Reshaping an antibody interface against a MerR-type helix-turn-helix protein

Our target is an HTH merR-type domain-containing protein from Actinomycetota: MVEVKVADGLTVGQVAEASGVAASAVRFYGQHGLISSVRTSGNQRRFGPDAACRVKVARVSQRIGLTVAEVAAVLAELPSDPTPADWGRVHDALVAEAEARIGDLRTQLQLLSSGELLCQL

Our starting binder is an antibody Fv: VH: QVQLVQSGAEVKKPGSSVKVSCKASGGTLTAYIVHWVRQAPGQGLEWMGEIDSEYGETDYNQRFKGRVTITADESTSTAYMELSSLRSEDTAVYYCARPRYDSLAAILDIWGQGTLVTVSS VL: DIVMTQTPLSLSVTPGQPASISCRSSQSLLDISGGSYLHWYLQKPGQSPQLLIYEASNRASGVPDRFSGSGSGTDFTLKISRVEAEDVGVYYCMQNLRDPFTFGQGTKLEIK

In silico complex, binder last:
Amino acid sequence: MVEVKVADGLTVGQVAEASGVAASAVRFYGQHGLISSVRTSGNQRRFGPDAACRVKVARVSQRIGLTVAEVAAVLAELPSDPTPADWGRVHDALVAEAEARIGDLRTQLQLLSSGELLCQL
Amino acid sequence: QVQLVQSGAEVKKPGSSVKVSCKASGGTLTAYIVHWVRQAPGQGLEWMGEIDSEYGETDYNQRFKGRVTITADESTSTAYMELSSLRSEDTAVYYCARPRYDSLAAILDIWGQGTLVTVSS
Amino acid sequence: DIVMTQTPLSLSVTPGQPASISCRSSQSLLDISGGSYLHWYLQKPGQSPQLLIYEASNRASGVPDRFSGSGSGTDFTLKISRVEAEDVGVYYCMQNLRDPFTFGQGTKLEIK
Repeated sequence: MVEVKVADGLTVGQVAEASGVAASAVRFYGQHGLISSVRTSGNQRRFGPDAACRVKVARVSQRIGLTVAEVAAVLAELPSDPTPADWGRVHDALVAEAEARIGDLRTQLQLLSSGELLCQL
Repeated sequence: QVQLVQSGAEVKKPGSSVKVSCKASGGTLTAYIVHWVRQAPGQGLEWMGEIDSEYGETDYNQRFKGRVTITADESTSTAYMELSSLRSEDTAVYYCARPRYDSLAAILDIWGQGTLVTVSS
Repeated sequence: DIVMTQTPLSLSVTPGQPASISCRSSQSLLDISGGSYLHWYLQKPGQSPQLLIYEASNRASGVPDRFSGSGSGTDFTLKISRVEAEDVGVYYCMQNLRDPFTFGQGTKLEIK
């Protein structure tokens, strides 16, 4: 069976339209492994049916402050055909990460507000 | 950091073509997306298109109607923009640009120095 | 194509005074995450464009605090709280939400 392939998947343009971003952003996410893609025989990039959701997760993760590597790690936990439970775990991971970053910022604010000068530590 | 160095100024006759190069150096030079933007004298900026250096896939601004060809050579970290059937209104400075390597927003924040192409009869 | 309209197209400012540039898009620049895909560039005389503000309000690295961006959706503003001589040049807004990327016409800032 040679015919089972993601080559019938979404084009860059189709993912861009479905996710509401420019093709350049979709290419960037594919290049960094944030969304799964395959090469066709014509060396064209094709994406799976969940690509638009992965793009949206990447966008939200950027707003939270995750690096490309951190976003990739979150998305790497997803199977090839994610269930609603799988997406629920991604949501929970992003919430936890956001809360951790808020905690870290509060700690730094406490230090800055303590009256100690950083250069005199 | 990554720097983009472009080929030198060119003077061309109407009806001919021009090929401008954009070489990336410094920093990490893995697969990347290169954009081309032009600026006619005294005018604003106009996006011409982009290339995914890994896949060779391109997206072009329809205003150029098949006159523009963007290519890349990963072995030399160089992208090229060729504009054919030149007209006097193609006189412009041509820039290459790319996003920061670590940006999820795919923002054009690394620019080449520009290449003046003059089309005169 | 998304049309980007800047006002004013020219601005003459006394050093130390504020300046404000407006950019309006023909379509909303909000993505699904609520981010605005509107960016501001400065092109100083004889130079390539340089990024000032990304995603409406975030200053790029090395950009002074006197530059600020605001707005969402279709209406955006770049403000310079106190213009300095080095701020001379042409300011462009740009959208990268949809292909093709499009720029405003530019706003030339000069010192009086």

Numbering runs sequentially along each chain. Binder residues always carry VH or VL, and residues without a prefix belong to the target.

The site is largely helical and rich in arginine. Acidic side chains in CDR-H2 pair with R27, R39 and R45, while CDR-L1 lies against K56, R59 and V60. CDR-H3 reaches H32, Q62 and V68, and CDR-L3 meets G20, A22 and S24. All the structures and binding effects we discuss are computed, not measured. We compare each variant with the best design so far, which we call the reference.

1. We begin with VH D52T, VH R100M and VL I32A. VH D52 rests against R27 and pairs with R45, VH R100 grazes F28, and VL I32 contacts K56. Following these mutations, the complex is predicted to be less stable, so we keep the starting design. No reliable pose emerges, though losing the charge opposite R45 may contribute.

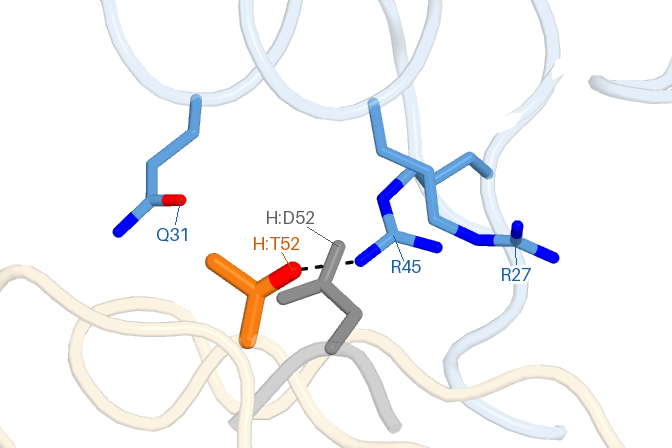
VH D52T beside R27, Q31 and R45, with the old side chain gray, the new one orange and target residues blue. Here and below, any dashes link polar atoms that lie close in one sampled model; a bond that most other predictions lack is treated as absent in the text.

2. Next come VH P99L in CDR-H3 and VL D99N in CDR-L3. The proline has no lasting contact, and the aspartate only brushes A22 and A23. In comparison to the reference, this variant shows a large gain in predicted affinity, and we carry both mutations forward. The leucine just reaches S24, and the asparagine holds no steady contact. The pose shifts, however, bringing VH E54 and VH Y55 onto Q31. Replacing proline may let the loop settle differently, but the direct contacts explain little.

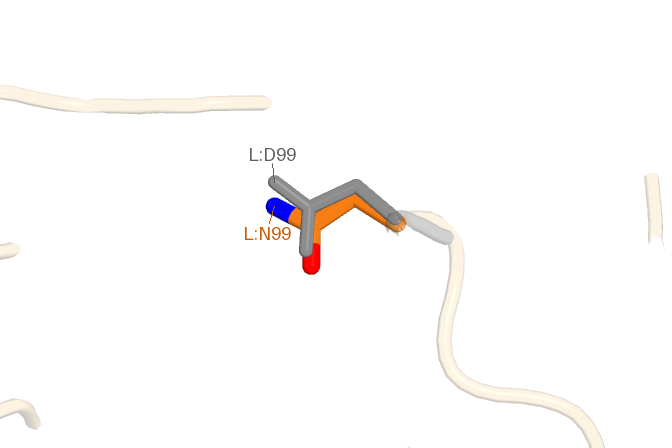
VL D99N, with the old binder laid onto the new pose and no target residue close enough to draw.

3. Now take VH D52E and VL R98F. The aspartate pairs with R27 and R45, while the arginine touches E17 and hydrogen-bonds to the backbone of A16 and V21. Versus the reference, this variant is predicted to bind worse, and we drop it. Glutamate keeps the salt bridges, but phenylalanine finds no stable partner, which suggests that the arginine's polar contacts are missed.

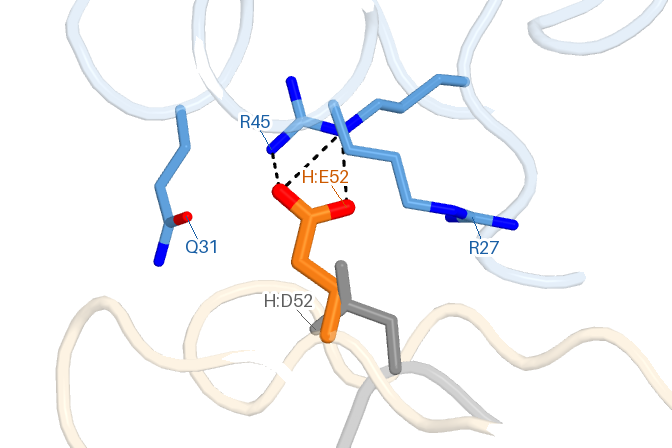
VH D52E with R27, Q31 and R45.

4. Let's talk about VL S33D and VL R98V. The serine lies against R59 and R63, and the arginine again holds A16, E17 and V21. The pair is predicted to hurt binding badly, so the reference stands. An acid near arginines sounds attractive, but valine cannot supply side-chain hydrogen bonds. Without a trustworthy pose, the cause stays open.

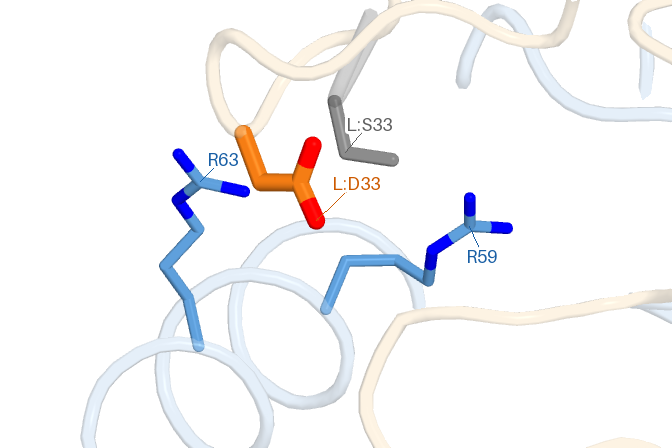
VL S33D with R59 and R63.

5. Here we have VH Y32F, VL Y37F and VL L97K. VH Y32 has no persistent contact, and both VL residues rest on A22. The computed verdict is a gain, making this our reference. In a shifted pose, VH F32 skims Q31, VL F37 packs against V21 and R59, and VL K97 bonds backbone to backbone with A22. Phenylalanine may suit the nonpolar surface of V21 and the stem of R59, though we cannot divide the credit.

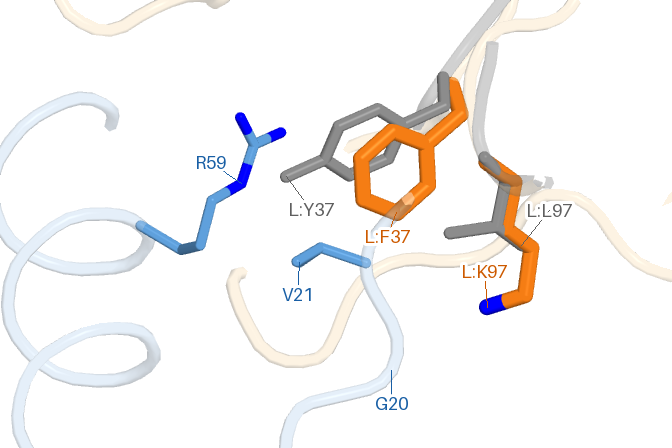
VL Y37F and VL L97K with G20, V21 and R59, the old binder laid onto the new pose.

6. The mutations are now VH D102N and VL G35A, at positions that lightly touch V68 and R63, respectively. Our predicted binding call is greatly weakened, and we keep the reference. The variant cannot be placed with confidence, and such faint original contacts do not explain the loss.

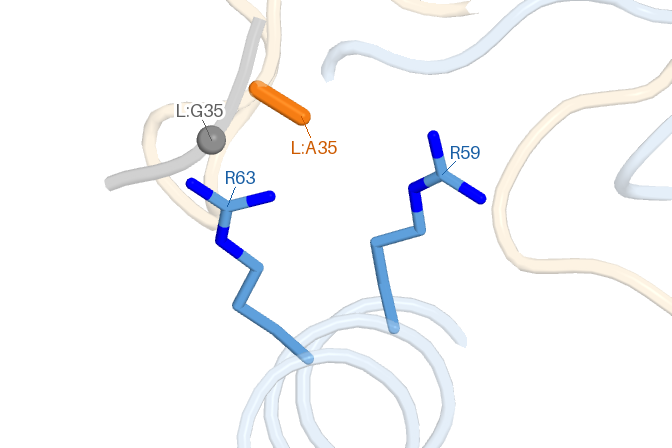
VL G35A with R59 and R63.

7. VL G35A returns, this time with VH A106M. The glycine grazes R63, and the CDR-H3 alanine sits on A25 and F28. Following these mutations, the modelled complex is more stable, and we adopt both. Methionine extends the packing to S24, VL A35 settles against R63, and VL S33 and VL G34 gain backbone hydrogen bonds to R63. A closer fit of both loops is a plausible reason. VH D102N now looks the likelier culprit in the previous variant.

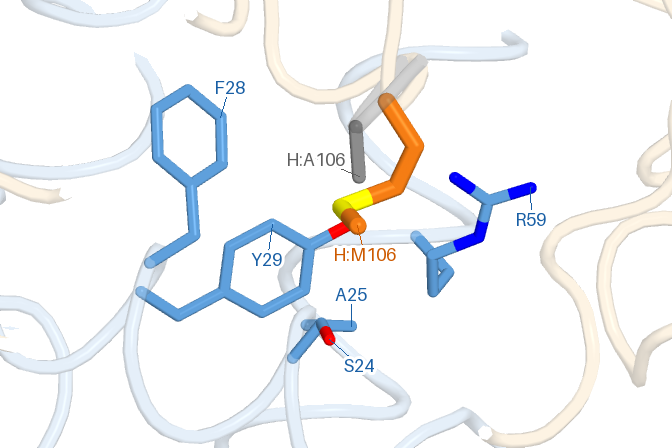
VH A106M with S24, A25, F28, Y29 and R59.

8. Consider VH Y101K with the reversal VL N99D. The tyrosine lies against Q31 and H32, with a backbone bond to H32, and the asparagine hydrogen-bonds to S24. In comparison to the reference, we see a large loss of predicted affinity, so neither stays. Lysine retains Q31 and the backbone bond but stops packing on H32, while aspartate merely brushes A22 and A23. VH E50 also loses its bond to S24, so a looser hold on H32 and S24 may be responsible.

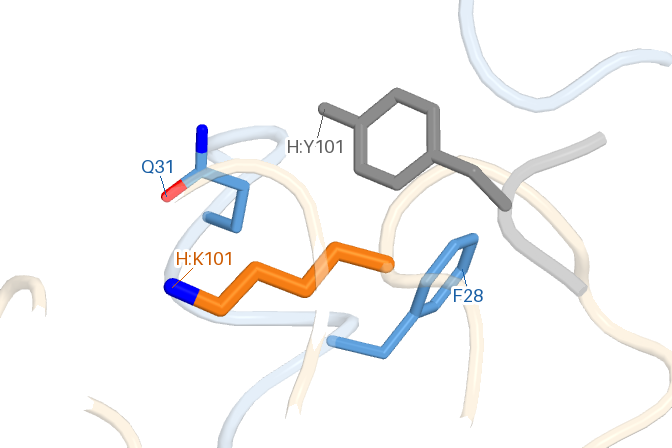
VH Y101K with F28 and Q31, the old binder laid onto the new pose.

9. We turn to VH E54W, VL F37K and VL N99M. The glutamate has a backbone bond with R39, the phenylalanine covers V21 and R59, and the asparagine bonds to S24. Versus the reference, this variant is expected to bind far worse and is set aside. We have no dependable pose, but lysine could repel R59, and methionine is a poor hydrogen-bonding partner for S24.

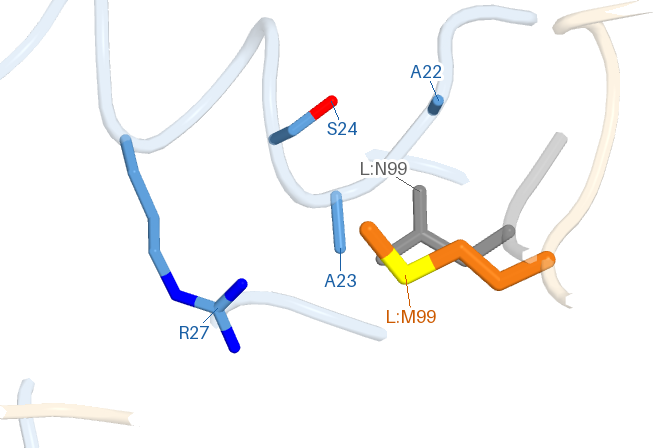
VL N99M with A22, A23, S24 and R27.

10. Let's talk about VH L104Y, VL S33Q and VL N99Y. The leucine nestles among Y29, H32, L34, Q62, V68 and V71. The serine contacts R59, V60 and R63, and the asparagine bonds to S24. Together the mutations severely hurt predicted binding, and the reference holds. No pose is convincing. Each replacement is larger, so crowding is a reasonable guess.

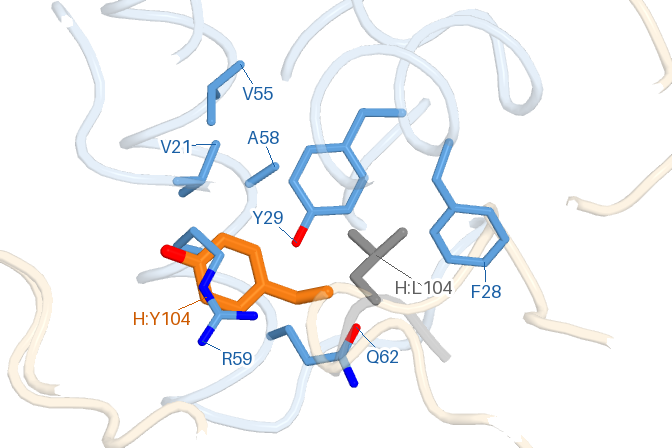
VH L104Y with nearby residues including F28, Y29, R59 and Q62, the variant laid onto the earlier design's pose.

11. Next we combine VH I33L, VL G34E and VL F101Q. The isoleucine touches R27 and Q31, the glycine's backbone bonds to R63, and the phenylalanine rests on S24. The computed verdict is a heavy loss, and nothing carries forward. Leucine trades Q31 for F28, glutamate only grazes R63, and glutamine hydrogen-bonds to S24. That new bond apparently cannot offset the losses, which include the links from VH E50 to S24 and from VH D59 to R27.

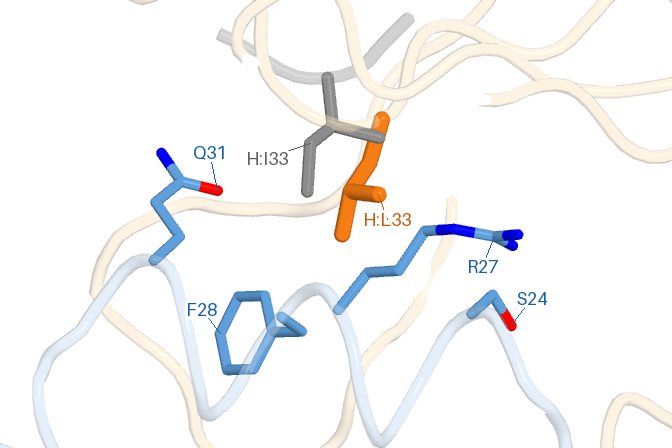
VH I33L with S24, R27, F28 and Q31.

12. Now come VH Y101A, VH M106I and VL F37L. The tyrosine covers Q31 and H32, the methionine spans S24, A25 and F28, and the phenylalanine meets V21 and R59. The predicted call is much weaker binding, leaving the reference in place. Alanine keeps only the backbone bond to H32, isoleucine exchanges S24 for Y29, and leucine scarcely reaches R59. VH L104 also loses H32 and L34, so thinner packing is a likely cause.

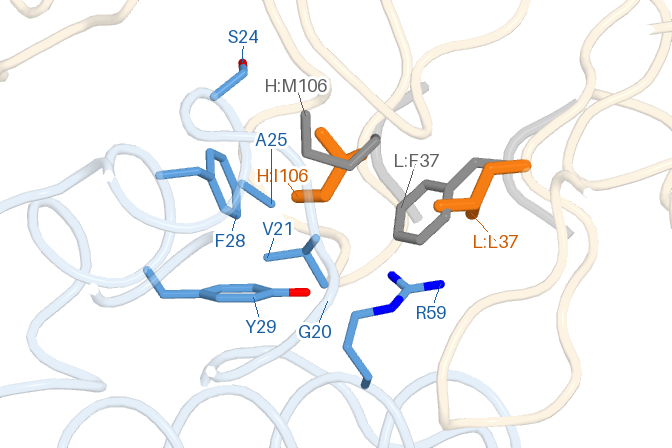
VH M106I and VL F37L with nearby residues including V21, S24, A25, F28, Y29 and R59.

13. Take VH A31Q and VH E50A. The alanine skims Q31, while the glutamate hydrogen-bonds to S24 and forms a salt bridge with R27. Following these mutations, the complex is predicted to be far less stable, and we discard them. Neither new residue keeps a steady contact. Removing the carboxylate seems the simplest explanation, although it is not tested alone.

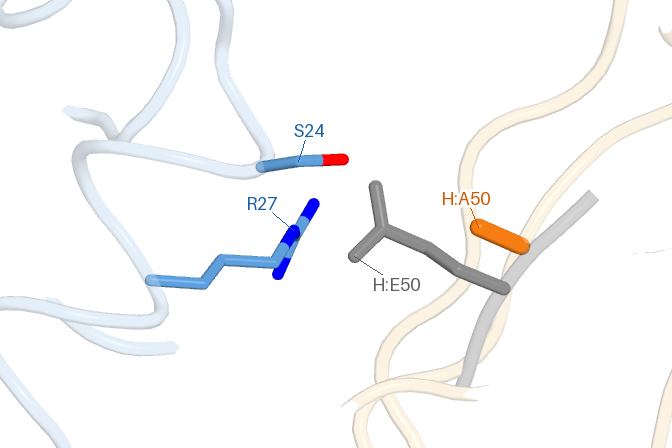
VH E50A with S24 and R27.

14. This variant carries VH D52P, VH L104F and VL F101S. The aspartate pairs with R45, the leucine fills the pocket around Y29 and V68, and the phenylalanine lies on S24. In comparison to the reference, computed affinity falls sharply, so we pass on it. The pose is uncertain. Proline removes a charge and may distort CDR-H2, a ring may overfill the pocket, and serine offers little packing surface.

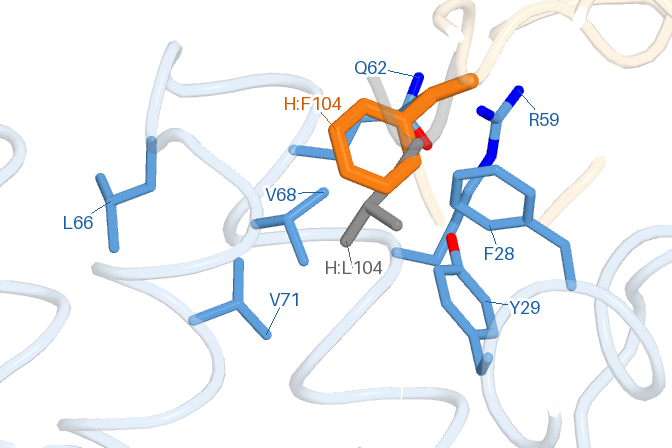
VH L104F with nearby residues including Y29, Q62, V68 and V71.

15. We move to VH D102F, VH S103K and VL I32K. The aspartate brushes V68, the serine hydrogen-bonds to Q62, and the isoleucine leans on K56. Versus the reference, the variant is predicted to bind much worse and is not kept. None of the new residues engages the target consistently, and VH Y101 loses H32. Lysine may be unwelcome on this basic surface, especially beside K56.

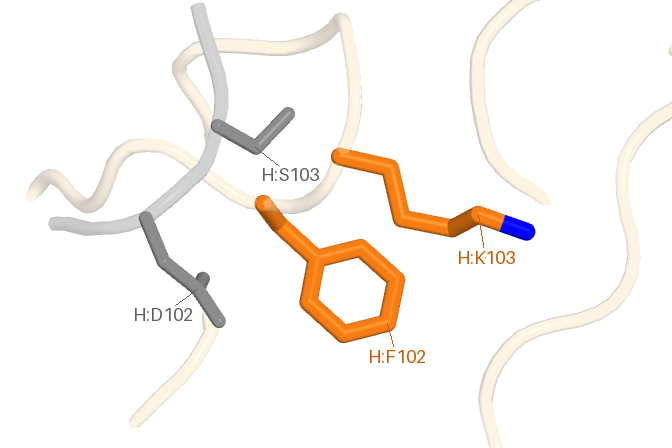
VH S103K and VH D102F, with the old binder laid onto the new pose and no target residue close enough to draw.

16. Let's talk about VH E57Y, VH M106T and VL G34Y. The glutamate pairs with R27 and R45, the methionine covers S24, A25 and F28, and the glycine bonds to R63 through its backbone. The combination hurts predicted binding greatly, and the reference stays. Lacking a reliable pose, we can only suspect lost charge pairing, reduced packing or a strained CDR-L1.

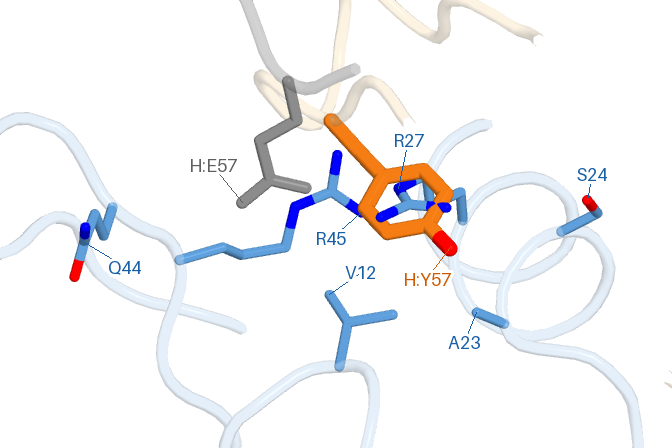
VH E57Y with nearby residues including R27, Q44 and R45, the variant laid onto the earlier design's pose.

Our best design is therefore variant 7, carrying VH Y32F, VH P99L, VH A106M, VL G35A, VL Y37F, VL L97K and VL D99N. It is predicted to bind far better than the start, with a confidently modelled interface.

Here is its sequence: VH: QVQLVQSGAEVKKPGSSVKVSCKASGGTLTAFIVHWVRQAPGQGLEWMGEIDSEYGETDYNQRFKGRVTITADESTSTAYMELSSLRSEDTAVYYCARLRYDSLAMILDIWGQGTLVTVSS VL: DIVMTQTPLSLSVTPGQPASISCRSSQSLLDISGASFLHWYLQKPGQSPQLLIYEASNRASGVPDRFSGSGSGTDFTLKISRVEAEDVGVYYCMQNKRNPFTFGQGTKLEIK

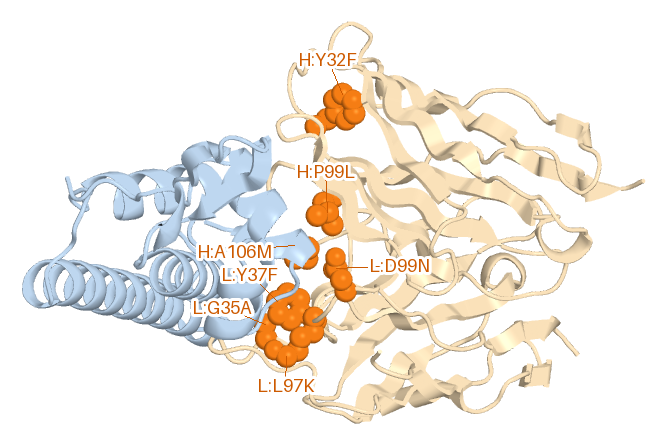
The whole final complex, with the target pale blue, the binder pale orange and side chains that differ from the start as orange spheres.

So what does this target want? The predictions favor an acidic CDR-H2, with VH E50, VH D52, VH E57 and VH D59 facing R27 and R45. In CDR-H3 they favor nonpolar packing, with VH L99 and VH M106 on F28 and VH L104 in the pocket around Y29 and V68. Beside these, the ring of VH Y101 covers H32, and the small, polar VH S103 bonds to Q62.

On the light chain, the predictions favor small residues at VL 33 to 35 along R63, nonpolar VL I32 and VL F37 against K56 and V21, and acidic VL D31 and VL E55 opposite R59. In CDR-L3, VL K97 reaches the backbone of G20, VL R98 pairs with E17, and VL N99 and VL F101 give S24 a hydrogen bond and a packing surface.

Because the mutations come in groups, advice on any one position is an inference. Still, the predictions argue against stripping acids from CDR-H2, putting an aromatic ring at VH 104, removing the ring at VH 101, making VL 98 nonpolar, or adding bulk or positive charge to CDR-L1.